# Editing a nanobody against mannose-1-phosphate guanylyltransferase (GDP) / mannose-6-phosphate isomerase

Target sequence, possibly one domain of the protein: MKKVTKCPWGNFEVLLDAPDHKVKRIVVEPGGCLSLQLHHLRSEHWFIVSGRGIAIVDGKKKSIRAGSSIDIPKKSKHRVQNSFDEVLVFIEVQTGDYCGDDDIERFEDKYGRI

Starting nanobody, numbered sequentially along the chain: EVQLLESGGGEVQPGGSLRLSCAASGFTISTYAMSWYRQAPGKQREWVSTILKVGITAYAESVKGRFTISRDNAKNTLYLQMSSLRAEDTAVYYCATYLRPADSPYEDDLERYWGQGTLVTVKP

All structures here are predicted, and every binding outcome is computed from their interfaces rather than measured.

## 1. Y106A and E107D

In the binder's CDR3, Y106 lies against target K6, C7 and P8, while E107 forms a salt bridge with target K3. What happens when Y106A and E107D shorten both?

The variant is a far poorer predicted binder, with no reliable pose, and is discarded. Losing the aromatic ring may remove important packing, but the two edits are not separated here.

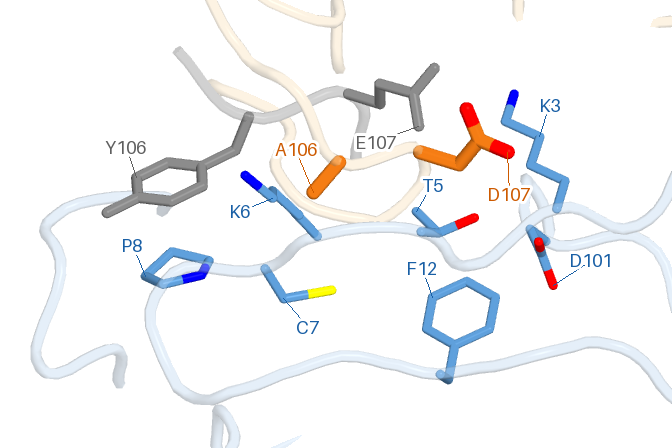
Y106A and E107D overlaid on the parent pose near target K3, K6, C7 and P8, with old side chains gray, new ones orange and target residues blue. Dashes in these pictures mark polar contacts in a single prediction; the description keeps to bonds found in a majority of the models.

## 2. Y98N and E107D

Binder Y98, in CDR3, contacts target I104 and R106 and hydrogen-bonds to the R106 backbone. How does Y98N fare alongside E107D, which again shortens the partner of target K3?

The pair is computed to be strongly unfavorable and is dropped. The nanobody cannot be placed with confidence. Asparagine can form hydrogen bonds, but probably lacks the reach and surface to replace tyrosine.

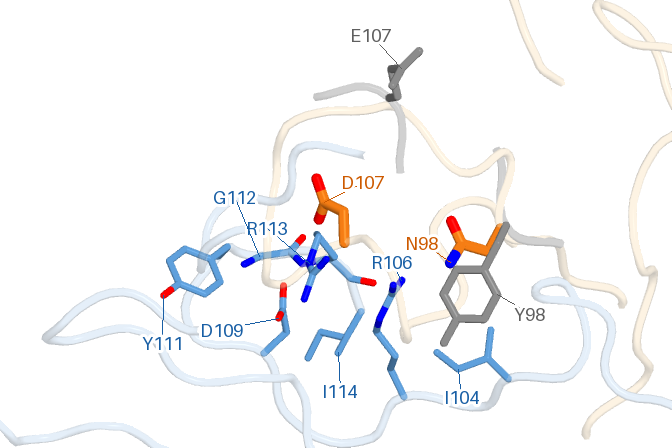
Y98N and E107D overlaid on the parent pose, with target I104, R106 and R113.

## 3. L52D and A58Q

In CDR2, binder L52 nestles against target Y98, D102 and D103, while A58 grazes target H40. What follows from L52D with A58Q?

These edits are expected to hurt greatly, and the parent sequence stays. No dependable pose emerges. An aspartate beside two target aspartates plausibly causes repulsion, although A58Q may contribute.

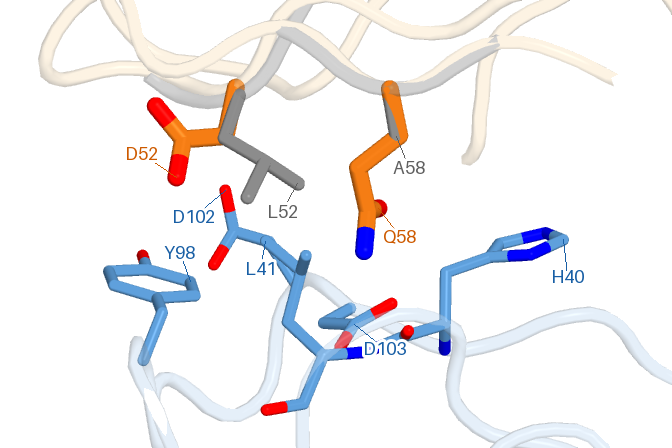
L52D and A58Q overlaid on the parent pose near target H40, Y98, D102 and D103.

## 4. E107D and D109W

Binder E107 pairs with target K3, and its CDR3 neighbor D109 only brushes target R113. What does combining E107D with D109W do?

The variant is a better predicted binder and becomes the parent sequence. D107 gives up K3 to contact target T5 and K6, hydrogen-bonding to the K6 backbone. W109 rests against target P8, Y111 and R113. Binder D108 gains salt bridges to target R106 and R113, though some packing elsewhere is lost. Tryptophan's broad ring plausibly suits proline, tyrosine and arginine, but either edit could supply the gain.

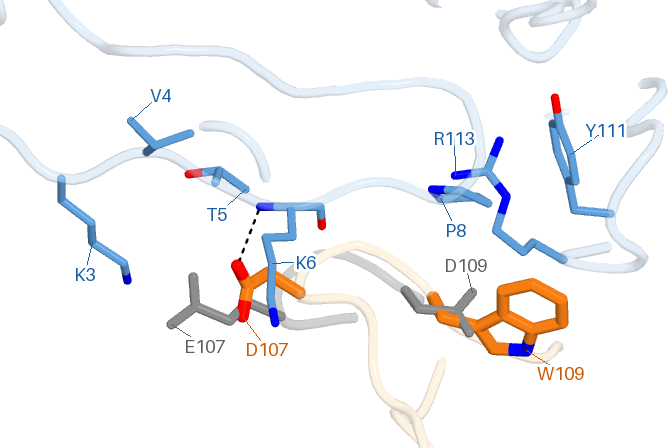
E107D and D109W with target K3, T5, K6, P8, Y111 and R113.

## 5. V54P

Binder V54, in CDR2, leans on target Y98. What is the effect of V54P?

The edit is computed to be favorable and is carried forward. P54 still meets target Y98, while binder A33 and A58 gain contacts with target D102 and L41, respectively. Proline restricts the backbone and may hold CDR2 in a suitable shape.

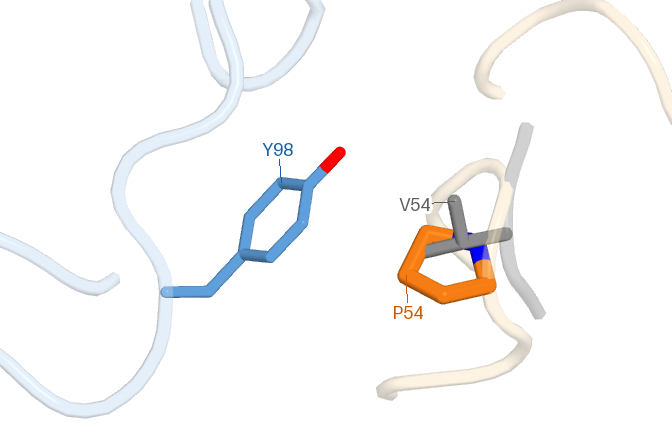
V54P beside target Y98.

## 6. T57Y and P105Q

Binder T57, in CDR2, has no consistent target contact, and P105, in CDR3, skims target K6. How do T57Y and P105Q fare?

They are expected to hurt, and neither is kept. Neither new side chain gains a partner. Binder K53 trades target D102 for target Y98, which P54 no longer contacts, suggesting an indirect disturbance of CDR2.

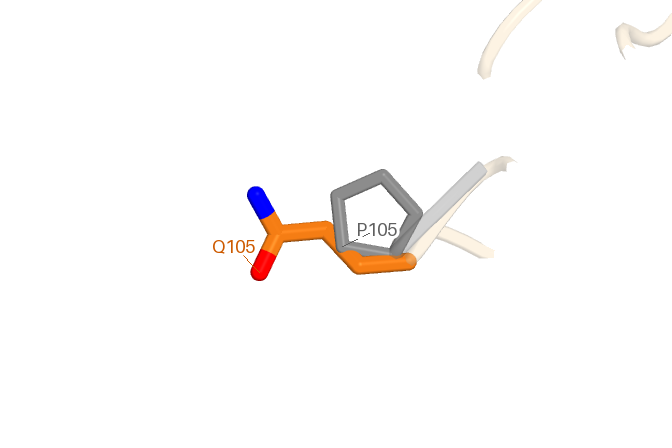
P105Q, with no target residue near enough to draw.

## 7. P54S and A102Y

Binder P54 touches target Y98, whereas A102, in CDR3, makes no lasting contact. What comes of P54S with A102Y?

This variant is a poorer predicted binder and is set aside. S54 still touches target Y98, Y102 finds no steady partner, and binder A58 loses target L41. A looser CDR2 is one possible cause.

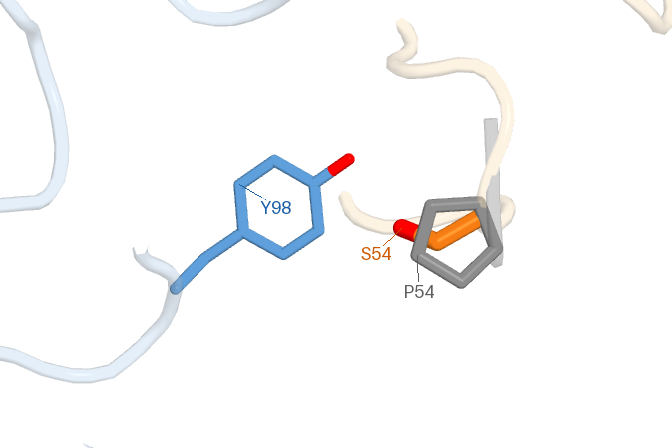
P54S next to target Y98.

## 8. D107E and L110E

Binder D107 contacts target T5 and K6, while L110, also in CDR3, lightly touches target R106 and R113. What if D107E and L110E put glutamate at both positions?

The combination is computed to be unfavorable, so the parent sequence stands. E107 forms a salt bridge with target K3, and E110 with target R106. However, position 107 loses its packing and some hydrogen bonding to K6, which may outweigh the new charge pairs.

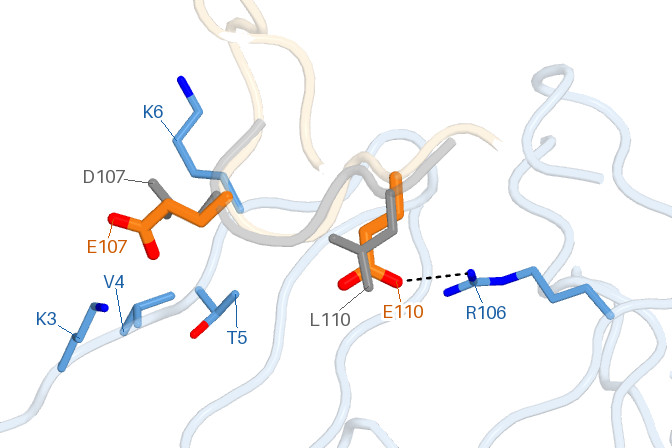
D107E and L110E with target K3, T5, K6 and R106.

## 9. L52R

Binder L52 now sits among target L41, Y98, D102 and D103. What happens when L52R brings a positive charge to this partly acidic patch?

The edit is expected to hurt badly and is rejected. R52 contacts and hydrogen-bonds to target Y98 but pairs with neither aspartate. Binder K53 loses target D102, and P54 loses target Y98. Arginine seems too long for the space leucine fills.

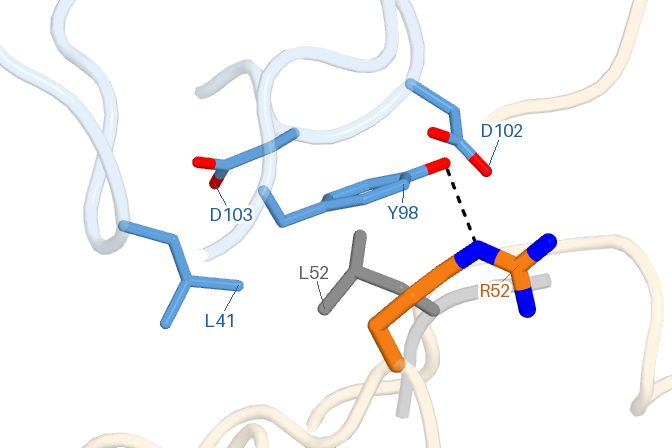
L52R among target L41, Y98, D102 and D103.

## 10. L52K and W109V

Binder L52 occupies that same patch, and W109 covers target P8, Y111 and R113. How does the design respond to L52K with W109V?

It is a much poorer predicted binder, lacking a trustworthy pose, and both edits are dropped. Lysine may fit as badly as arginine, and valine offers far less surface than tryptophan, but their shares are unknown.

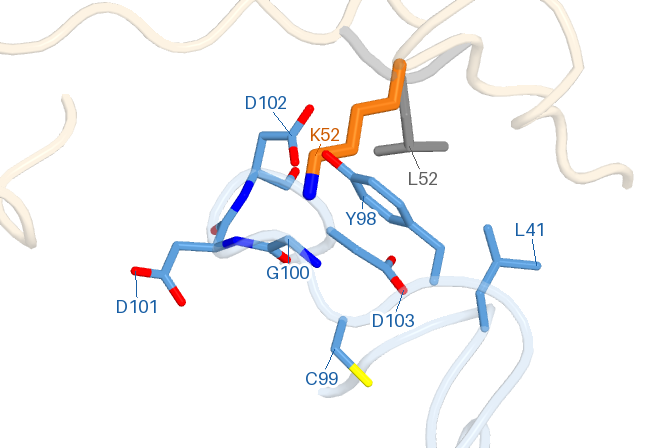
L52K overlaid on the parent pose near target L41, Y98, D102 and D103.

## 11. P54S

Binder P54 rests against target Y98. What does P54S do alone?

It is computed to be unfavorable, so proline stays. Serine keeps the same partner, and the contacts do not explain the result. Proline's advantage over both valine and serine is consistent with a benefit from backbone rigidity.

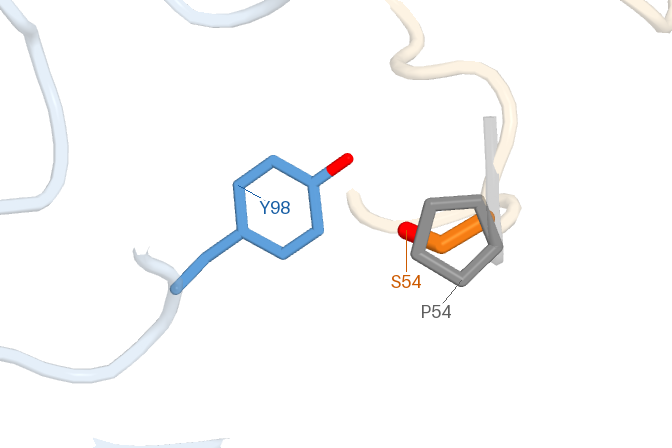
P54S beside target Y98.

## 12. L110E and E111K

In CDR3, binder L110 grazes target R106 and R113, and E111 grazes R113. What results from L110E with E111K?

The pair is expected to help and joins the parent sequence. E110 only skims target R113, and K111 skims G112 and R113, but binder R112 gains a hydrogen bond between its backbone and that of R113. The benefit may come from how the loop settles, with neither edit isolated.

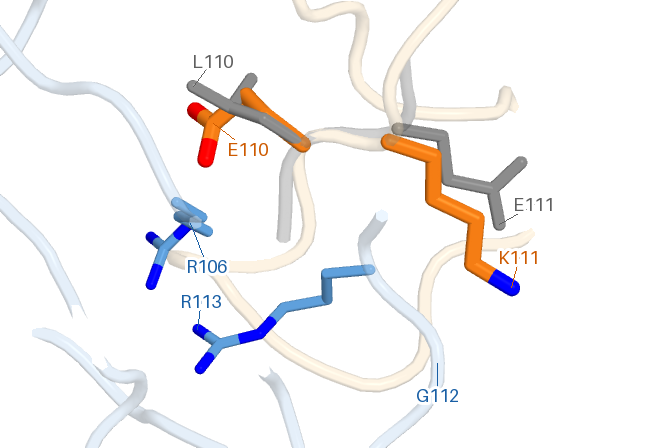
L110E and E111K with target R106, G112 and R113.

## 13. D107E

Binder D107 lies against target T5 and K6 and hydrogen-bonds to the K6 backbone. How does D107E fare by itself?

The variant is a poorer predicted binder, and D107 is retained. E107 keeps the hydrogen bonds and T5 contact and adds a salt bridge to target K3, but loses packing against K6. The shorter side chain's close fit appears to matter more than reaching K3.

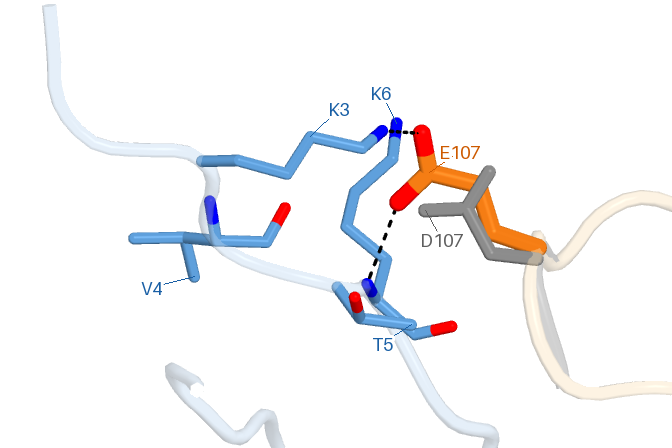
D107E with target K3, V4, T5 and K6.

## 14. L52I and I56L

Binder L52 contacts target L41, Y98, D102 and D103, and I56, also in CDR2, contacts target Y98. What does swapping isomers through L52I and I56L do?

The swap is computed to be highly unfavorable and is not kept. I52 retains only target Y98 and D103, while L56 adds target L41. As with L52R, binder K53 and P54 lose their partners. Isoleucine's branch near the backbone may distort the fit, though I56L could share the blame.

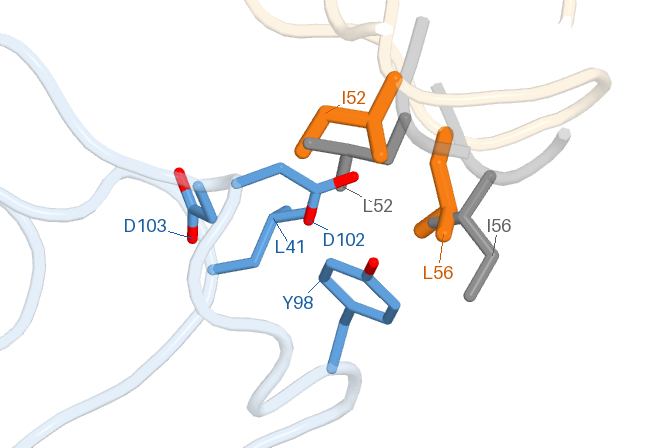
L52I and I56L with target L41, Y98, D102 and D103.

## 15. Y98F

Binder Y98 lies against target I104 and R106 and hydrogen-bonds to the R106 backbone. What happens when Y98F removes its hydroxyl?

The edit is expected to hurt severely, so tyrosine remains. F98 loses the hydrogen bond and merely brushes target I104 and R113. A new salt bridge from binder R112 to target E105 does not compensate. The hydroxyl probably anchors the ring in place.

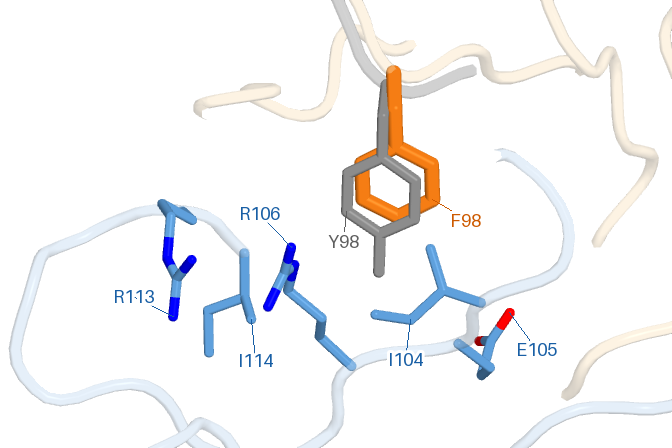
Y98F with target I104, E105, R106 and R113.

## 16. K111Q

Binder K111 makes only glancing contact with target G112 and R113. What is the effect of neutralizing it through K111Q?

The variant is a poorer predicted binder, and lysine is kept. Q111 makes the same light contacts, but binder R112 loses its backbone hydrogen bond to target R113. Lysine may support that bond indirectly.

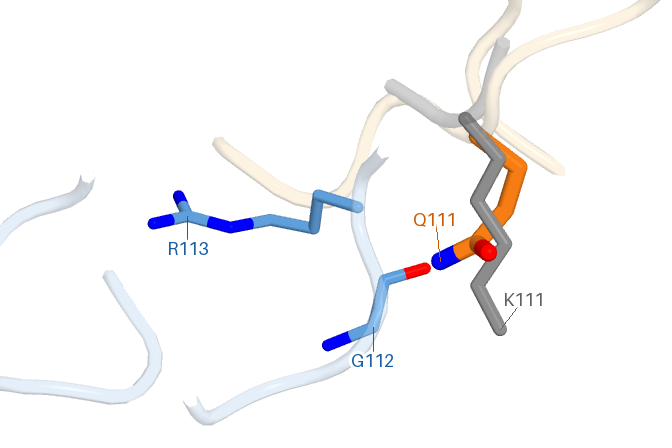
K111Q beside target G112 and R113.

## What the target wants from a binder

The best design is variant 12, a far better predicted binder than the start, carrying V54P, E107D, D109W, L110E and E111K: EVQLLESGGGEVQPGGSLRLSCAASGFTISTYAMSWYRQAPGKQREWVSTILKPGITAYAESVKGRFTISRDNAKNTLYLQMSSLRAEDTAVYYCATYLRPADSPYDDWEKRYWGQGTLVTVKP

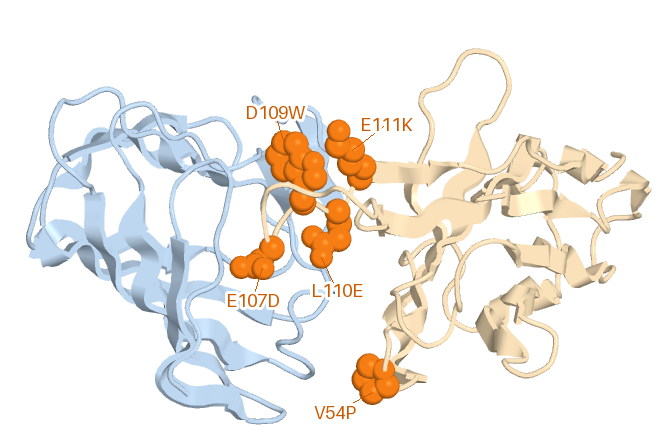
The final complex, with the target pale blue, the binder pale orange and side chains changed from the start as orange spheres.

In the binder's CDR2, the predictions favor leucine at 52, fitted among target L41, Y98, D102 and D103, and proline at 54. In CDR3, they favor tyrosine at 98 for its bond to the target R106 backbone, a short aspartate at 107 against target K6, and lysine over glutamine at 111.

Aromatic rings at binder 106 and 109, both touching target P8, also appear useful, although these positions, like 110, change only in paired edits. Binder Y37, K53 and D108 are never edited but supply polar contacts to target E105, D102 and the R106/R113 pair, respectively.

The predictions argue against charging or reshaping binder position 52, removing the hydroxyl at 98, putting serine at 54, or trading close packing for an extra salt bridge.